# A minibinder on the helices and loops of a PTS EIIA domain

The binder covered a stretch of helices and loops on its target, a PTS EIIA type-2 domain-containing protein from Planctomycetota. This surface had a largely hydrophobic middle, with arginines and lysines on either side. All structures and outcomes here were computed, and none was measured in an experiment.

Target sequence: MRAGLVSRGIDPGPGERYTHGFDVSSLREDQGGAAIVTFELSTILDPHLVKVPLEGATKRETIDELCDLLCTSDVIQDPENFRRTVWDREGQRSTGIGEGLAIPHGKCAGVREITMAIGLPREPVDFDSIDGRPVKMIVLLASPANRIADHIQALGRISKFMADPMIRERAFDSPDAESLYELLAGLDSATRT

Starting binder, 63 residues: MVFNKYFSPKLLRWVKNFLMVMVDDFDDDGLSVDEMIDILKLVDFFSEISRSDFKAMIEEVRQ

Predicted starting complex, target first:
């Protein structure tokens, strides 16, 4: 009768234990006061994962270049799967959300913790962006498959800052990786006051 | 437009585009609209939006 019951009970992944068993259904608005934790970019940024300028000149080259950079980290345990996940998502709809920013991302198994690789191309890149404008900054986010809330907070945080035209222009005009890193890592402190 | 209630015209297209990308991700994950809203309200842009208005925004970006 129920002998064909499949596999939802296959090793559930201690992965939920990696994230304290985080369950999106427990994020009810009534409990939301605790869920408005200040998410600080400095906790997920790594200065070694910022590259200015990127060497790639096309959408494919720039995303692949940032995947390569991110995969130099031991956070990415399955580089081929991560790259495939990023491209599968990008193929659904461009993550070029406008005004020169793209936020490609991969949420998959084999990513140990949330991490970013960030780059500025030498020249604006045709990204098939939603607003039809070329991209000047690319933020590649890698996330564990079972940390959806953290994934969204990371993307939301960087996107919120970059919605400010003054911050956007300073980021785009950064002369090197160190300058870009210091700008971004300091944003939470600068806006807190 | 429900977005105008919360966002200036200059910010509105940015927010719609960001939300569109997030909703695509949530649809792939199989989340209900209420689950999407719970998660999206963790983002500062969206924390003050009423649930009914948020549902309208999500339906608008889904087309």
């Amino acid at each position: 009768m129920r002998a064909g019951l499949v596999s939802r009970g296959i090793d559930p992944g201690p992965g939920e234990r990696y994230t304290h068993g985080f369950d999106v259904s427990s994020l009810r608005e009534d409990q939301g006061g605790a869920a408005i934790v200040t998410f600080e970019l400095s906790t997920i940024l790594d200065p070694h994962l910022v590259k200015v300028p990127l060497e790639g000149a096309t959408k494919r080259e720039t995303i692949d270049e940032l995947c390569d950079l991110l995969c130099t980290s031991d956070v990415i345990q399955d580089p081929e799967n991560f790259r495939r996940t990023v491209w599968d998502r990008e193929g659904q709809r461009s993550t070029g959300i406008g005004e020169g920013l793209a936020i490609p991302h991969g949420k998959c198994a084999g990513v140990r913790e949330i991490t970013m690789a960030i780059g500025l191309p030498r020249e604006p890149v045709d990204f098939d962006s939603i607003d039809g404008r070329p991209v000047k900054m690319i933020v590649l986010l890698a996330s564990p498959a079972n940390r959806i809330a953290d994934h969204i907070q990371a993307l939301g945080r960087i996107s919120k800052f970059m919605a400010d035209p003054m911050i956007r222009e300073r980021a785009f005009d950064s002369p090197d990786a160190e300058s870009l890193y210091e700008l971004l890592a300091g944003l939470d402190s600068a806006t807190r006051t | 437009m429900v977005f105008n209630k919360y966002f200036s015209p200059k910010l509105l297209r940015w927010v719609k585009n960001f939300l569109m990308v997030m909703v695509d991700d949530f649809d792939d994950d199989g989340l209900s609209v209420d689950e999407m809203i719970d998660i999206l309200k963790l983002v500062d842009f969206f924390s003050e939006i009423s649930r009914s208005d948020f549902k309208a925004m999500i339906e608008e970006v889904r087309q």

The binder's second helix laid W14, F18, V21 and M22 across the middle, around target I97, I152 and L155, and its acidic end faced target R89 and R93. The third helix and the loop after it reached target V24, R157 and K160.

## The loop after helix 3 and the middle of helix 2

Trial 1, D44Y/F45E, came out behind the starting design in the prediction. Binder D44 had formed salt bridges with target R157 and K160, while F45 lay against K160 and A163. The variant bound in a different pose, with Y44 on target I36 and E45 paired with R157 but close to the like charge of target D188. Either edit could have been responsible.

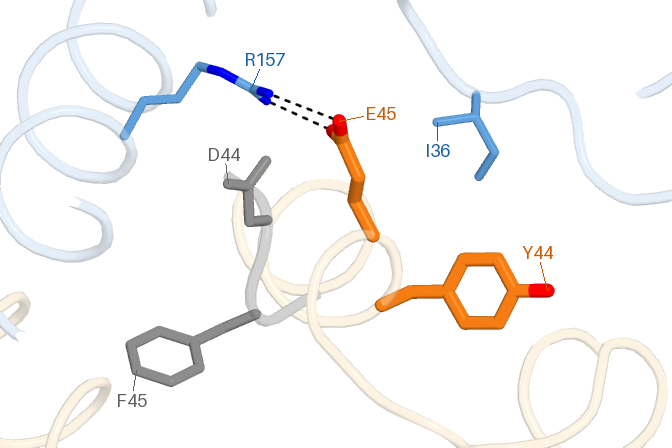
D44Y/F45E near target I36 and R157, with the old binder laid onto the new pose, old side chains in gray, new ones in orange and target residues in blue. Each close-up shows one of several predicted models, with close polar atoms joined by dashes; a bond that most other predictions lack is treated as absent in the text.

In trial 2, N17W was expected to be a weaker binder. The asparagine had hydrogen-bonded to the backbone of target I97. Tryptophan spread onto target G98 and D131 but gave up that bond, and binder F18, V21 and L42 lost some packing. The extra surface probably could not replace a well-placed amide.

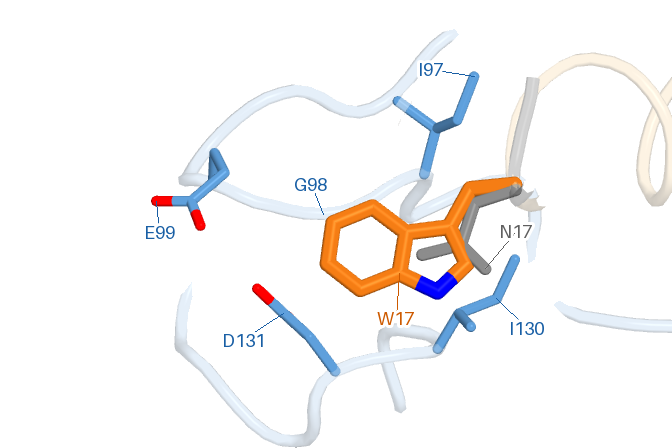
N17W beside target I97, G98, E99, I130 and D131.

Trial 3 made F45S alone, and the prediction put it behind the start. Serine found no lasting partner where the ring had covered target K160 and A163. The pose shifted, and binder W14 lost its hydrogen bond to the backbone of target S159, suggesting that the ring helped seat this version of the binder.

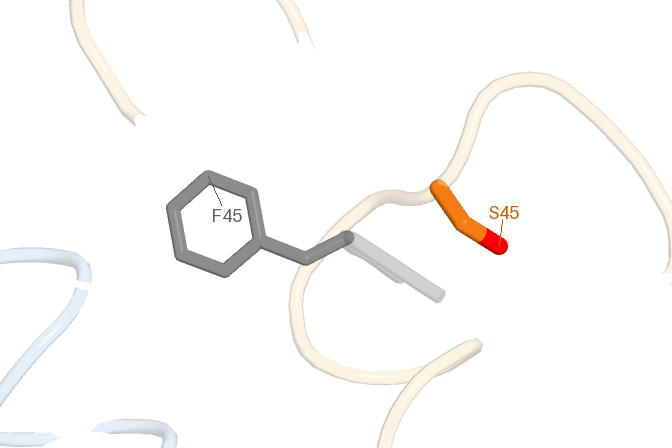
F45S, with the old binder laid onto the new pose and no target residue near enough to draw.

## Helix 2 and the connection to helix 3

With D29M/I39S, trial 4 came out about level, so the start remained the running best. Binder position 29 traded a salt bridge with target K107 for packing against K107 and I148. Binder I39 had rested on target V24 and I152, whereas serine only grazed I148 and I152 in a shifted pose. Gains and losses may have cancelled.

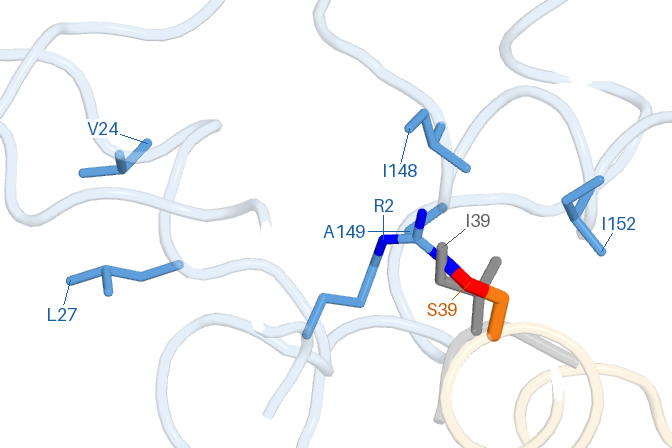
I39S among target V24, L27, I148, A149 and I152.

Trial 5, M20W/L31I, gave a weaker predicted binder. W20 lay against target R93 and I130, as methionine had, and I31 brushed target I148, where leucine had made no steady contact. Binder F26 also gained packing on I148. These contacts did not explain the decline.

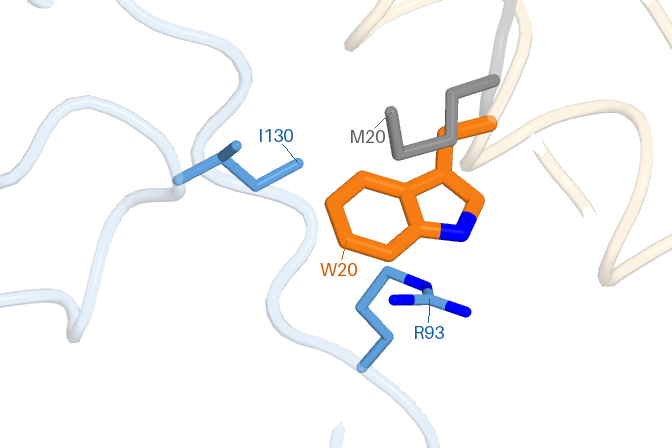
M20W next to target R93 and I130.

Trial 6, F18L, came out far ahead in the prediction and became the running best. Phenylalanine had touched target I97, I103, L155, G156 and S159, and leucine kept only S159. But the pose shifted, so that binder D25 gained a hydrogen bond and packing with target H151, and binder F26 reached target I148. The ring may have propped the helix in a less favorable position, with the smaller side chain letting its acidic end settle.

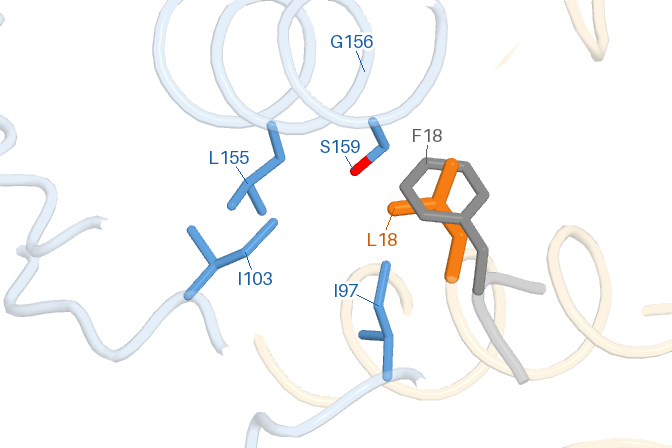
F18L facing target I97, I103, L155, G156 and S159.

## The two ends of helix 2

Trial 7 added W14Y/D29T to F18L and was expected to be a stronger binder. Tyrosine gave up tryptophan's contacts with target L101, M162 and R168, but stayed against I97, G98 and E99 and kept the hydrogen bond to the S159 backbone. Binder D29 had by now only skimmed target K107 and I148, and threonine, with its methyl group, packed against I148. Binder L18 also reached target I97, and binder D28 paired with K107. The credit could not be divided, and both edits were carried forward in the running best.

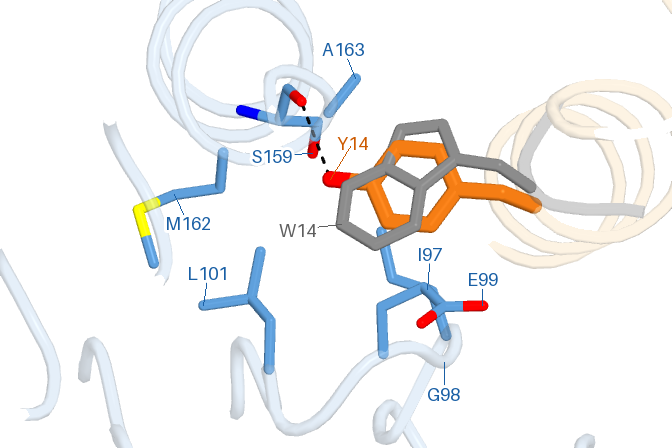
W14Y against target I97, G98, E99, L101, S159, M162 and A163.

Y14I/I39W, in trial 8, fell far behind that design in the prediction. I14 touched only target I97 and A163, and its side chain could not hydrogen-bond to S159. W39 left target V24 and I152 to lie on I148 and A149, and binder D25 lost its hold on target H151. The missing bond at 14 and the bulk at 39 were both plausible causes.

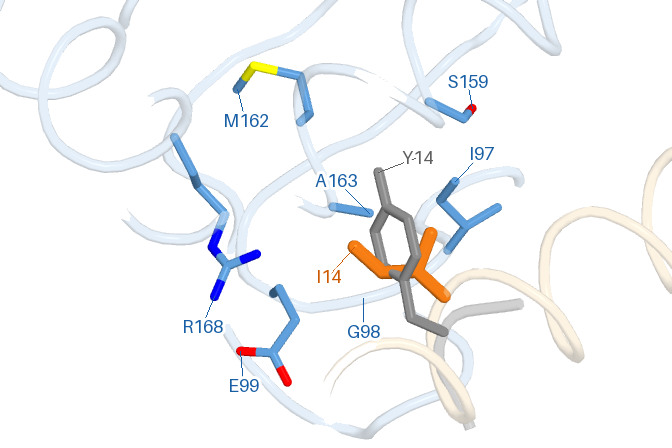
Y14I with target I97, G98, E99, S159, M162, A163 and R168.

Trial 9 combined Y14W/F26I and was predicted to bind more weakly than the running best. Tryptophan kept the bond to target S159, and I26 met target I148 and I152 as phenylalanine had. Elsewhere, binder L18 came off target I97, and binder D24 and D27 lost target Q92. The helix apparently fitted less well, though neither edit could be singled out.

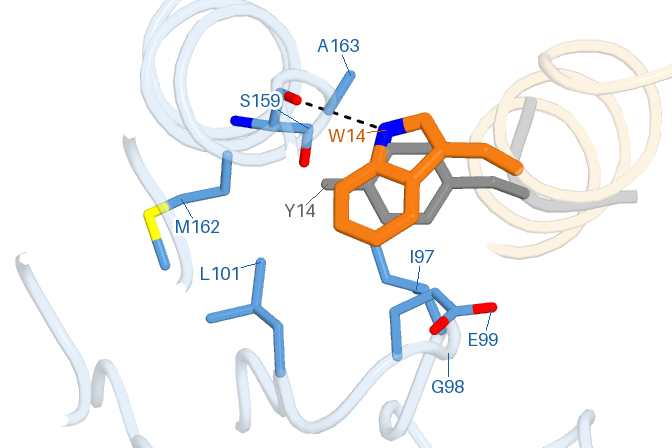
Y14W beside target I97, G98, E99, L101, S159, M162 and A163.

## The loops flanking helix 3

For trial 10, F45W, the prediction was essentially unchanged, and the edit was not kept. Phenylalanine had rested on target K160, and the larger ring added A163, while binder T29 lost target I148. More aromatic surface here brought no evident benefit.

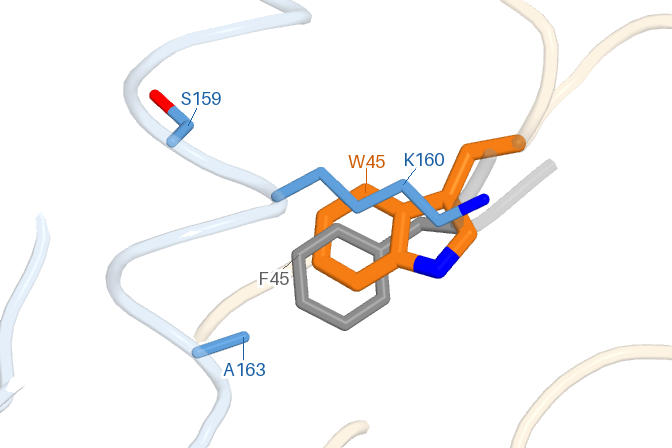
F45W near target S159, K160 and A163.

L31A, in trial 11, finished level with the running best. Leucine had only grazed target I148 and alanine made no lasting contact, so there was probably little to lose at the interface.

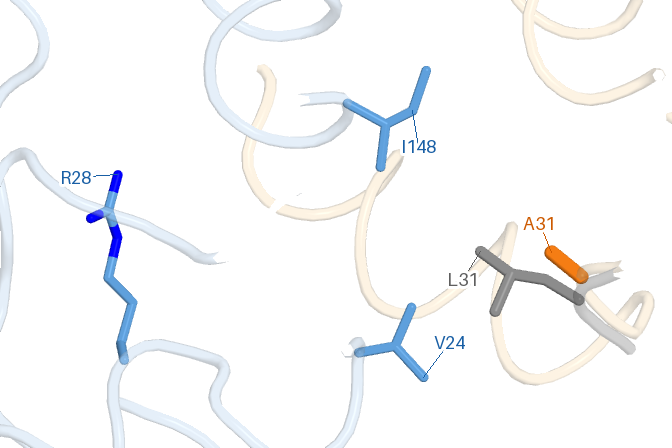
L31A with target V24, R28 and I148.

Trial 12, D27I/F45S, came out neither ahead nor behind. Binder position 27 lost its hydrogen bond to target Q92, S45 scarcely reached target K160, and the salt bridge from binder D28 to target K107 disappeared. F45S alone had set the starting design back, so either the ring mattered less in this background or D27I compensated.

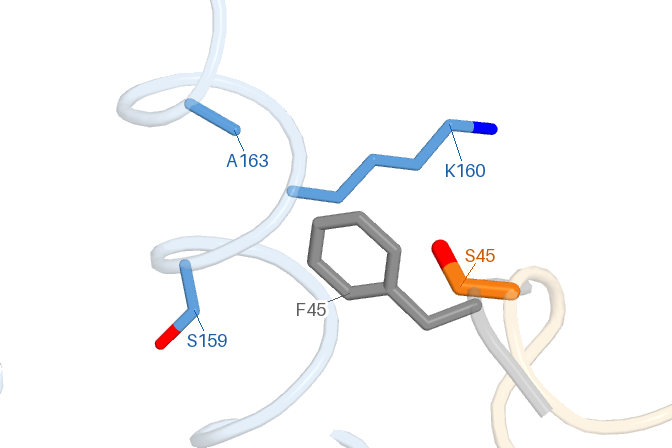
F45S beside target S159, K160 and A163.

Trial 13 made T29W/L31S, which was expected to be a weaker binder. Tryptophan kept threonine's contact with target I148 and added N146, while S31 lost leucine's light touch on I148. Binder D24 and D27 both came away from target Q92. Since alanine had been tolerated at 31, the bulk at 29 or serine's polarity seemed a likelier cause than the mere loss of leucine.

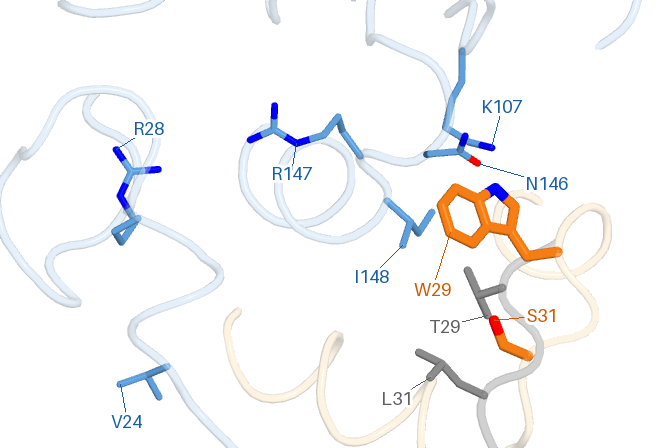
T29W/L31S among target V24, R28, K107, N146, R147 and I148.

## Polar contacts across the interface

The prediction placed trial 14, N17Y/D44Q, far behind the running best. The edits removed the amide that bonded to the backbone of target I97 and the charge that paired with target R157. The variant could not be placed reliably on the target, so its contacts could not be read. The result was consistent with trial 2 in disfavoring a large ring at 17, but D44Q may have contributed.

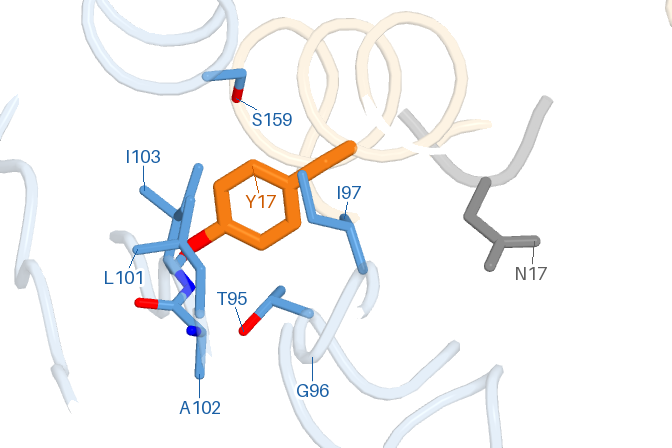
N17Y, with the variant laid onto the earlier design's pose, near target T95, G96, I97, L101, I103 and S159.

Trial 15, D28S, was expected to bind about as well as the running best and was not kept. The salt bridge with target K107 dwindled to a glancing contact. It was probably worth little, as is common for ion pairs that compete with water.

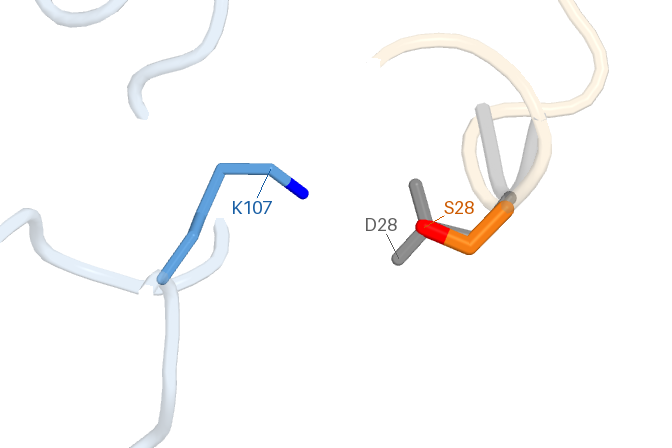
D28S next to target K107.

## The whole interface

The overall best was the design from trial 7, carrying W14Y/F18L/D29T. It came out far ahead of the start, with a confidently predicted interface.

Final binder: MVFNKYFSPKLLRYVKNLLMVMVDDFDDTGLSVDEMIDILKLVDFFSEISRSDFKAMIEEVRQ

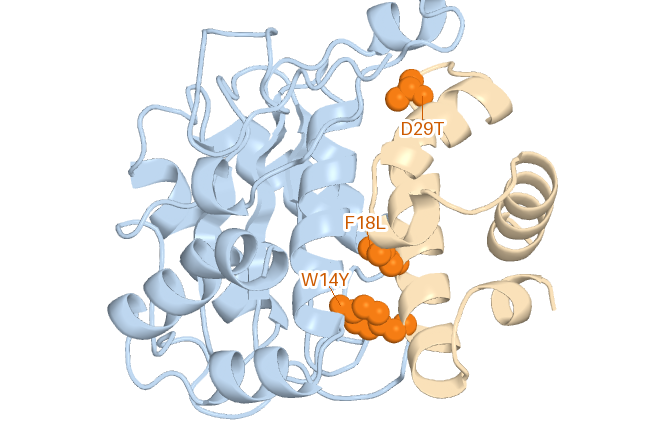
The final complex, with the target in pale blue, the binder in pale orange and the side chains changed by W14Y/F18L/D29T as orange spheres.

The predictions favored an interface carried by the binder's second helix. The clearest preference was leucine over phenylalanine at 18, despite its smaller footprint. Around it, they favored side chains that hydrogen-bonded to the target's backbone: asparagine at 17 and a ring with a donor at 14, where tyrosine did best, though only tested together with threonine at 29. Hydrophobic binder residues V21, M22, F26 and I39 covered target I97, I148 and I152, while acidic D24, D25 and D44 met target R89, R93 and R157. Those roles rested on modelled contacts, since none of these residues was edited alone.

Binder positions 28 and 31 tolerated smaller side chains, and 45 accepted a larger ring. The predictions argued against a large ring at 17 and, with the caution due to paired edits, against tryptophan at 20, 29 or 39, isoleucine at 14 or 26, and removing the charge at 44.